# Reading a minibinder interface, one side chain at a time

A phenylalanine on one of the target's helices marked this site, lying among leucines and other aromatic rings in a greasy patch bordered by charged side chains. The target was an archaeal DUF3368 domain-containing protein, and the binder was a helical miniprotein of 76 residues. All structures and binding effects described here were computed, not measured.

Target sequence: MQRSNEDEERLLVVSNSSIIIALARVCRLDLLEKLFGEVLVPETVWAEITVAGKPGSEKVVRAGFIRVEEVVDRRLVSLFEEFVDTGEAEAIVLAFERNAGLLLMDDRDARNLAKKLGLQVMGTLGVIALAKYKGLTSKAKPIIDKLIESGFWISRRTLEEFLRKLGESRNP

Starting binder: MINFLEVFRQFEKAVETGDGEEFKKMVEEDPEAARQVKILFEVLEAIAKKIKDKKDSELYEYLMELLEELKKVLYQ

Predicted structure:
Amino acid sequence: MQRSNEDEERLLVVSNSSIIIALARVCRLDLLEKLFGEVLVPETVWAEITVAGKPGSEKVVRAGFIRVEEVVDRRLVSLFEEFVDTGEAEAIVLAFERNAGLLLMDDRDARNLAKKLGLQVMGTLGVIALAKYKGLTSKAKPIIDKLIESGFWISRRTLEEFLRKLGESRNP
Amino acid sequence: MINFLEVFRQFEKAVETGDGEEFKKMVEEDPEAARQVKILFEVLEAIAKKIKDKKDSELYEYLMELLEELKKVLYQ
């Protein structure tokens, strides 16, 4: 599967911790590799997702497609830290430093900042939707159910709208 | 297309060197750069509001200097 139109442009993708942890906990890190190939993370994010004993961390360490990158512009990180946590600030700056085409991030404030700054942003639900669109999973709902069971929070309204858009509305 | 980090770095260079001619030319000639400068101003202004109680801090003084220079570029 080398020269398909689905993969004609490889995005450079940066991620913060939450999406990697969420997918690792439900054994779906494969979606990140299959969709994006290599995913870049700053050192703070790497430390967060590889904490020994944390559920899914062993799978993250063994994944092989996650590349750790140093963030150079520490002054800009410090400025963004006034709005978001360190891992989020570093991920945003790294995305600029590498000219990433996509930033993976779930936190509302971090996503809003990144979008304001001109970055393309996708959350965990977006990754799952893209995976379904690409045929990597037939249904999103089973993955989402497992995420909720593992502690991923999503409002009922957001979940219903997401499933409706995917044609997976709740049916008795 | 010029991104936010590129605009930020060129602005910092202009402030540090005291020579803003290249930065002003970039903003005048590139509408995306002009848009990014407005975003930079908004971000820095929001930070200054969050830390105004630390008005003696080096960070606050730095932010106020940056804001004054950005106003000159935004309002000809």

In the starting model, the binder's first helix lay against target Leu76, Leu79, Phe80, Phe96 and Leu117. Its third helix covered Leu79, Glu82 and that phenylalanine, Phe83. Salt bridges reached target Asp73, Arg75, Glu97 and Lys116. Each mutant carried one binder substitution and was compared with the running best, initially the starting design.

## 1. Leu59Lys

The model suggested that Leu59Lys left affinity for the target higher than before. Leu59, on the binder's fourth helix, had only grazed target Leu79 and Glu82. Lysine formed a salt bridge with Glu82 and a hydrogen bond to Ser78, so a charged tip seemed to suit this polar edge better than a hydrocarbon one. The mutant became the running best.

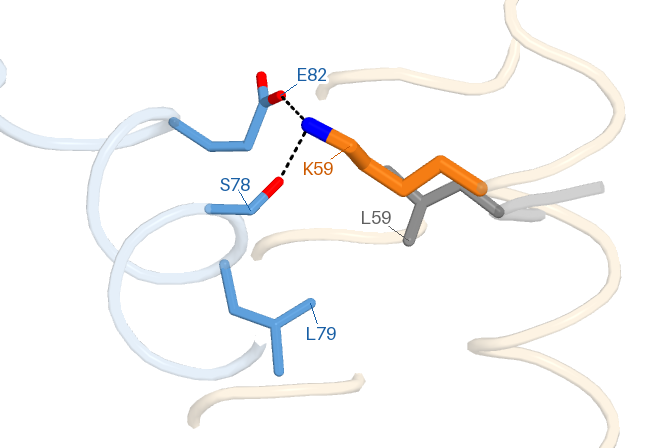
Leu59Lys beside target Ser78, Leu79 and Glu82, with the old side chain gray, the new one orange and target residues blue. Dashes in these pictures mark polar contacts in a single prediction; the text counts only contacts that most of the models share.

## 2. Val43Leu

Carrying Val43Leu, the binder was predicted to bind better than the running best. Valine, on the third helix, had made only glancing contact with target Phe80, Phe83, Lys116 and Leu117. Leucine reaches one carbon farther and settled against Phe83, plausibly filling hydrophobic space. Binder Lys50 meanwhile traded its Phe83 contact for a hydrogen bond to the backbone of target Glu82. Leu43 was carried forward alongside Lys59.

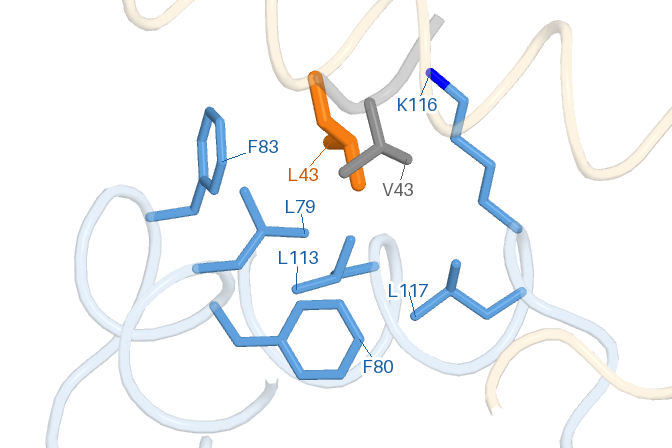
Val43Leu among target Leu79, Phe80, Phe83, Leu113, Lys116 and Leu117.

## 3. Ile39Tyr

With Ile39Tyr in place, predicted binding fell. Isoleucine, on the third helix, had rested against target Lys116, and tyrosine extended that contact to Leu113 and Leu117. Binder Ile47 and Lys59 gained contacts too, but the first helix lost its touches on target Arg75 from Phe8 and Glu16, and on Leu76 from Leu5. The bulky ring may have shifted how the binder sat. Ile39 stayed.

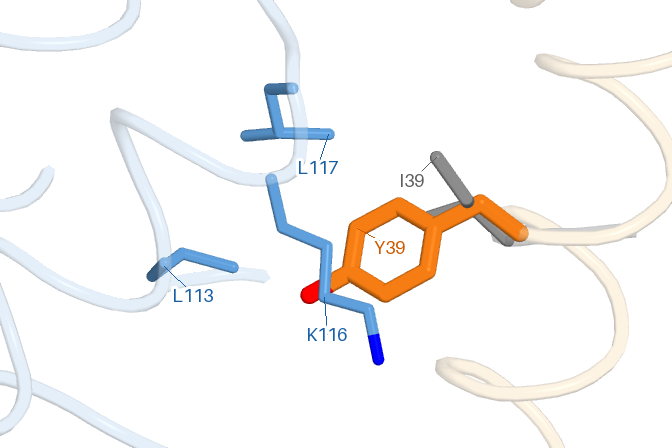
Ile39Tyr next to target Leu113, Lys116 and Leu117.

## 4. Leu63Val

Leu63Val raised the modelled affinity. Leu63, on the fourth helix, had no consistent contact with the target, and valine merely brushed target Leu79. Elsewhere, binder Ile47 gained contact with Leu79, Lys50 leaned on Glu82, and Lys59 hydrogen-bonded to the Ser78 backbone, while Leu5 and Phe8 each gave up a contact. The smaller side chain perhaps let its neighbours sit closer to the target. Val63 joined Lys59 and Leu43 in the running best.

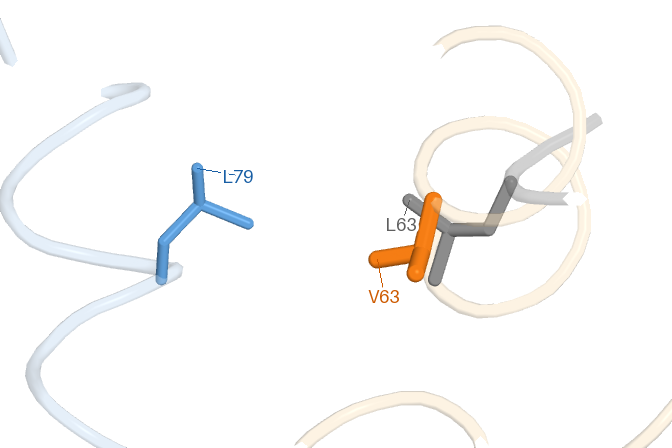
Leu63Val near target Leu79, with the old binder laid onto the new pose.

## 5. Ile47Val

Carrying Ile47Val, the binder was expected to bind like the running best. Both side chains, on the third helix, touched target Leu79, Glu82 and Phe83. Binder Leu43 picked up target Phe80 while binder Leu44 let go of Leu79. Valine keeps isoleucine's branched, nonpolar shape, and the missing carbon apparently mattered little. Ile47 was retained.

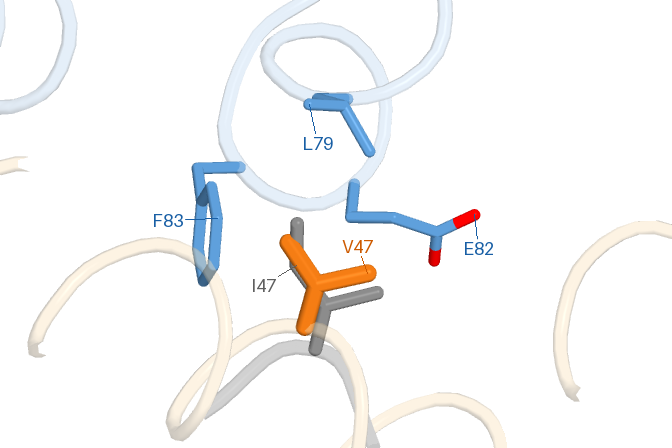
Ile47Val against target Leu79, Glu82 and Phe83.

## 6. Leu44Phe

With Leu44Phe in place, computed binding dropped. Leucine had sat against target Leu79 from the third helix, whereas phenylalanine hardly reached it. A new contact between binder Leu43 and target Phe80 did not make up the difference. The rigid ring probably could not fit where the leucine had, and the substitution was discarded.

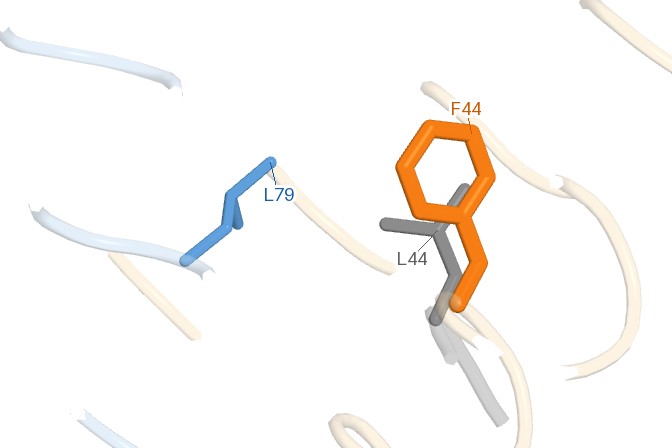
Leu44Phe beside target Leu79.

## 7. Phe4Tyr

The model suggested that Phe4Tyr left affinity lower than before. On the first helix, either ring nestled among target Leu76, Phe80, Phe96 and Leu117, and binder Leu5 even regained Leu76. The contacts alone did not explain the loss. One likely cost was placing a hydroxyl in a greasy pocket without a hydrogen-bond partner. Phe4 stayed.

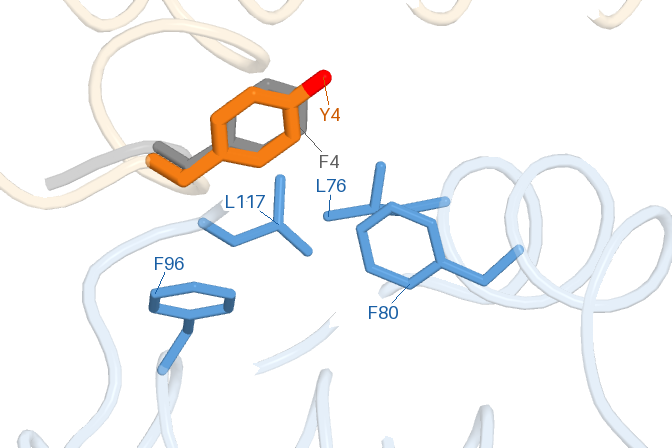
Phe4Tyr among target Leu76, Phe80, Phe96 and Leu117.

## 8. Leu5Tyr

The Leu5Tyr mutant was predicted to bind about as well as the running best. Leucine, on the first helix, had touched target Asp73, Phe96 and Glu97, and tyrosine exchanged Asp73 for Leu76. Binder Leu43 gained Phe80, but binder Asn3 lost Phe96, Phe4 lost Leu76, and Arg9 lost its salt bridge to Asp73. The ring's broad nonpolar face may have offset those losses. Leu5 was kept.

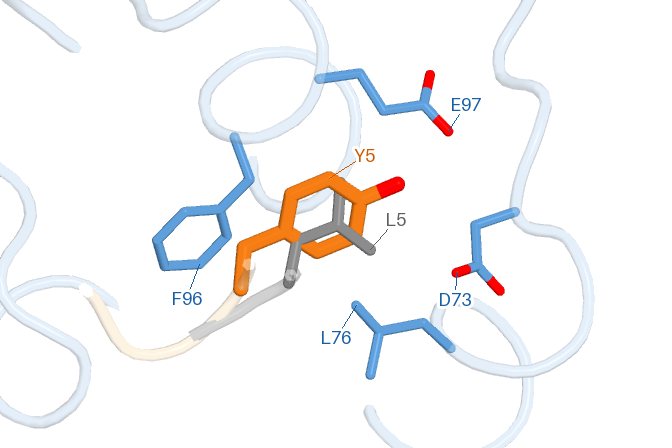
Leu5Tyr near target Asp73, Leu76, Phe96 and Glu97.

## 9. Ile47Phe

With Ile47Phe in place, predicted binding fell sharply. Phenylalanine met the same target residues as isoleucine, Leu79, Glu82 and Phe83, while binder Lys59 lost its hydrogen bond to the Ser78 side chain. That alone seemed too little for so large a drop. Since the smaller valine had been tolerated here, crowding by the ring was a reasonable inference. The running best was unchanged.

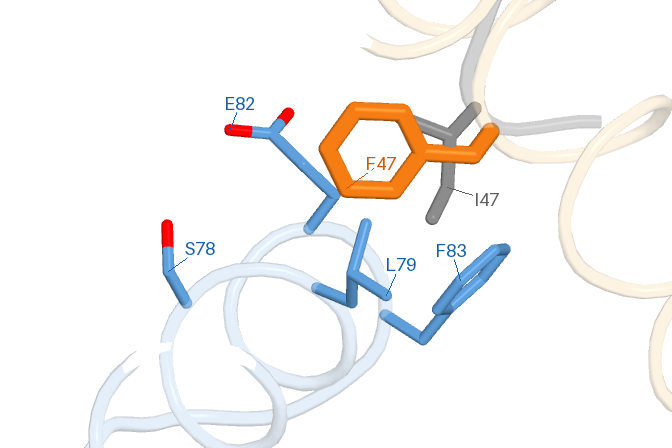
Ile47Phe with target Ser78, Leu79, Glu82 and Phe83.

## 10. Arg9Gln

In the model, Arg9Gln left affinity about where it was. Arginine, on the first helix, had formed a salt bridge with target Asp73, and glutamine offered a neutral hydrogen bond instead. Water competes for such polar partners, which may be why the charge added little. Arg9 remained.

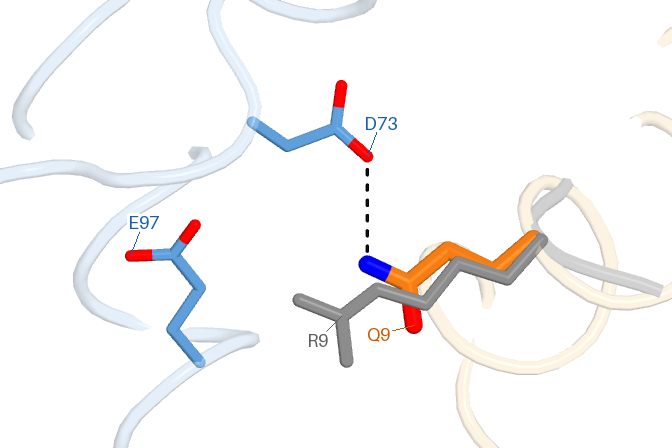
Arg9Gln near target Asp73 and Glu97.

## 11. Ala46Phe

Carrying Ala46Phe, the binder was computed to bind much like the running best. Alanine already touched target Phe83 from the third helix, and the far larger ring found no additional partner. Binder Lys50 switched from leaning on target Glu82 to forming a salt bridge with it. There seemed to be room here but little reward for filling it, and Ala46 stayed.

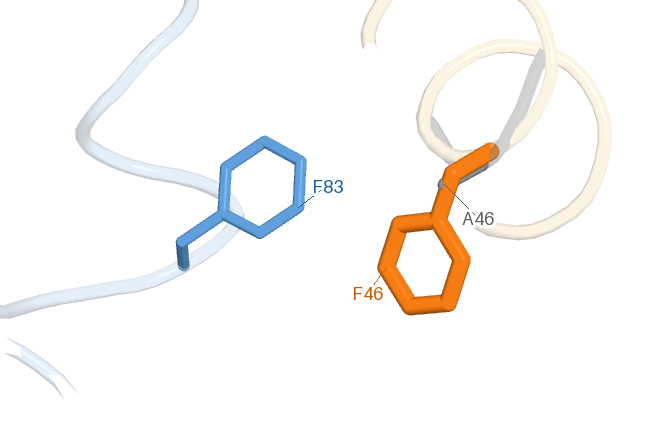
Ala46Phe beside target Phe83.

## 12. Phe8Tyr

With Phe8Tyr in place, predicted binding stayed level. Both rings, on the first helix, lay against target Leu76 and Leu79, though binder Leu44 lost Leu79 and Lys59 lost its close packing against Glu82. The hydroxyl was tolerated here, unlike at position 4, perhaps because it could point toward a more polar border. Phe8 was retained.

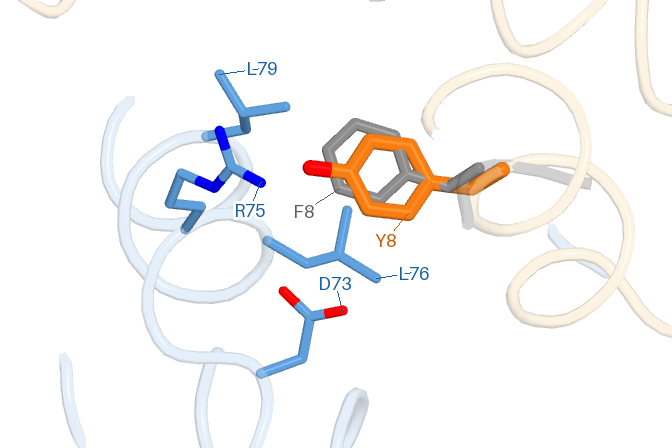
Phe8Tyr with target Asp73, Arg75, Leu76 and Leu79.

## 13. Arg35Tyr

The model suggested that Arg35Tyr left affinity essentially unchanged. Arginine and tyrosine alike only skimmed target Lys116 from the third helix. Removing a positive charge near a lysine might have helped, but the position was apparently too peripheral to matter. It was not carried forward.

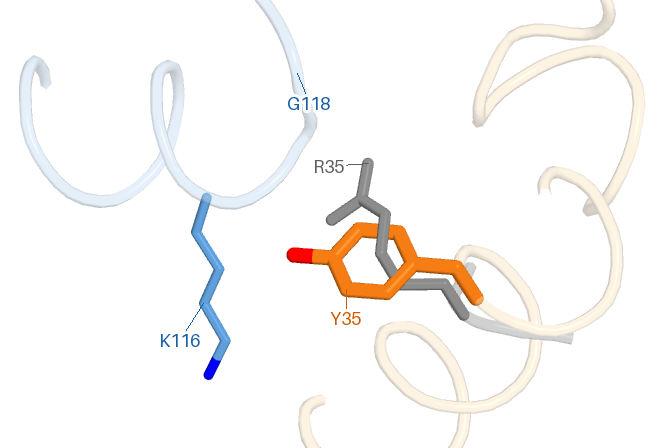
Arg35Tyr near target Lys116 and Gly118.

## 14. Leu5Lys

Carrying Leu5Lys, the binder was predicted to bind far worse than the running best. Lysine kept leucine's contacts with target Phe96 and Glu97 but lost Asp73, and it formed no salt bridge with either acid. Binder Phe4 lost Leu76 and Arg9 lost Asp73, yet both losses had also accompanied the tolerated tyrosine. The likelier problem was an unpaired charge where Phe96 needed nonpolar cover. Leu5 stayed.

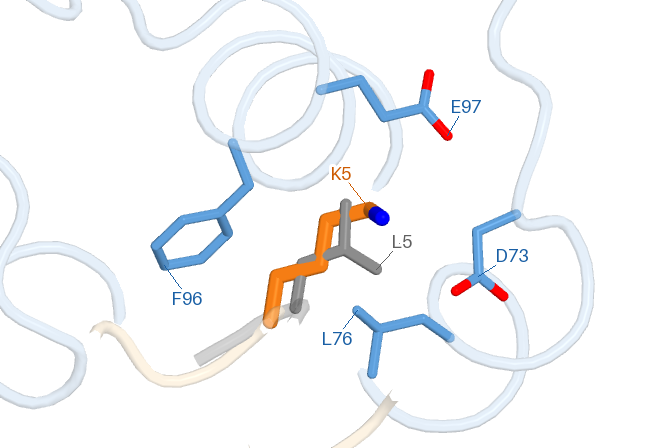
Leu5Lys near target Asp73, Leu76, Phe96 and Glu97.

## 15. Lys25Arg

With Lys25Arg in place, modelled binding held steady. This position lay on the binder's second helix, where neither side chain made lasting contact with the target. Swapping one positive residue for another away from the interface gave no evident benefit, and Lys25 was kept.

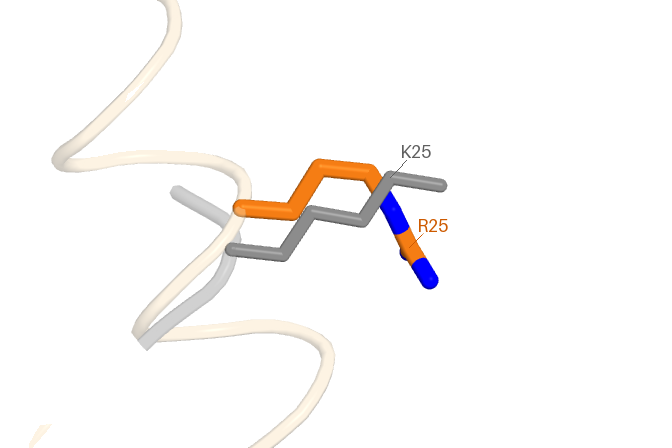
Lys25Arg, with no target residue close enough to be drawn.

## 16. Met1Ser

Met1Ser left the computed affinity roughly where it was. Neither methionine nor the small, polar serine engaged the target consistently from the binder's N-terminal loop, so there was presumably little to gain or lose. The running best kept Met1.

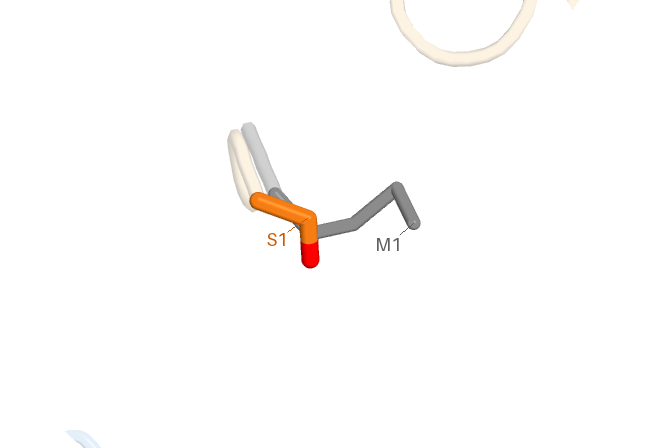
Met1Ser, with no target residue near enough to be shown.

## 17. Lys59Arg

The Lys59Arg mutant was expected to bind worse than the running best. Arginine preserved the salt bridge and packing with target Glu82, along with hydrogen bonds to the side chain and backbone of Ser78. It lost only lysine's close packing against Ser78. Its broad, flat head may have fitted less snugly than lysine's compact amine, so Lys59 stayed.

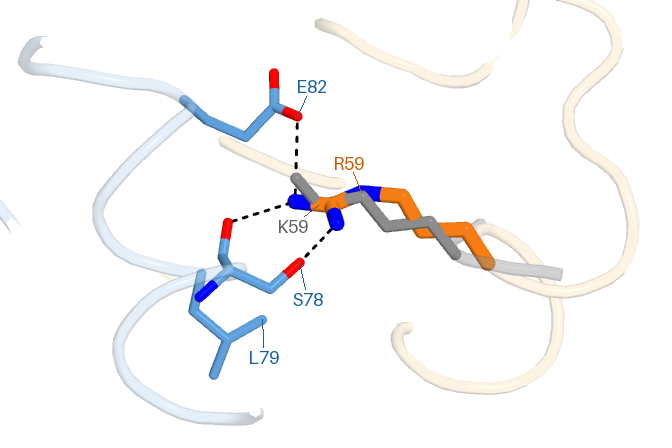
Lys59Arg beside target Ser78, Leu79 and Glu82.

## The final design

The best design overall combined Val43Leu+Leu59Lys+Leu63Val. It was predicted to bind far better than the starting binder, and its modelled interface was a confident one.

Final binder: MINFLEVFRQFEKAVETGDGEEFKKMVEEDPEAARQVKILFELLEAIAKKIKDKKDSEKYEYVMELLEELKKVLYQ

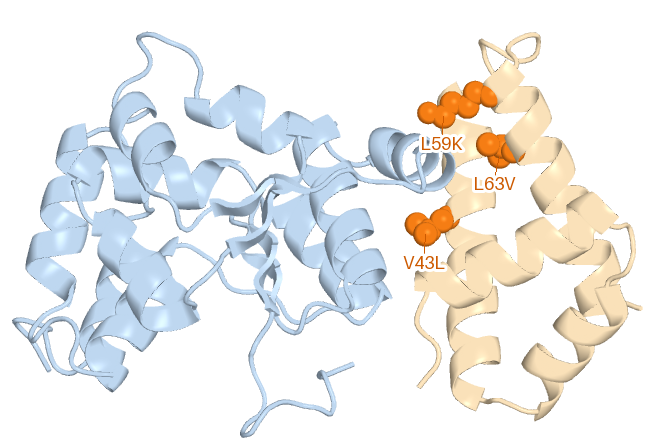
The whole final complex, with the target pale blue, the binder pale orange and side chains that differ from the start as orange spheres.

## What this target wants from a binder

The predictions favored a closely fitted hydrophobic centre. That meant phenylalanine at binder position 4, among target Leu76, Phe80, Phe96 and Leu117, with leucine or tyrosine at 5 covering Phe96 and an aromatic ring at 8 over Leu76 and Leu79. Along target Leu79 and Phe83, they favored aliphatic side chains: leucine at binder positions 43 and 44, and isoleucine or valine at 47. Just off the interface, valine suited position 63 better than leucine.

At the polar edge, the model preferred lysine at binder position 59, paired with target Ser78 and Glu82, over both leucine and arginine. Binder Glu12 and Glu42 bridged to target Arg75 and Lys116, though neither was varied. Positions 1, 9, 25, 35 and 46 were indifferent to the substitutions tried.

The changes to avoid, by these predictions, were a hydroxyl on the ring at binder position 4, aromatic bulk at 39 or 44, and above all phenylalanine at 47 or lysine at 5.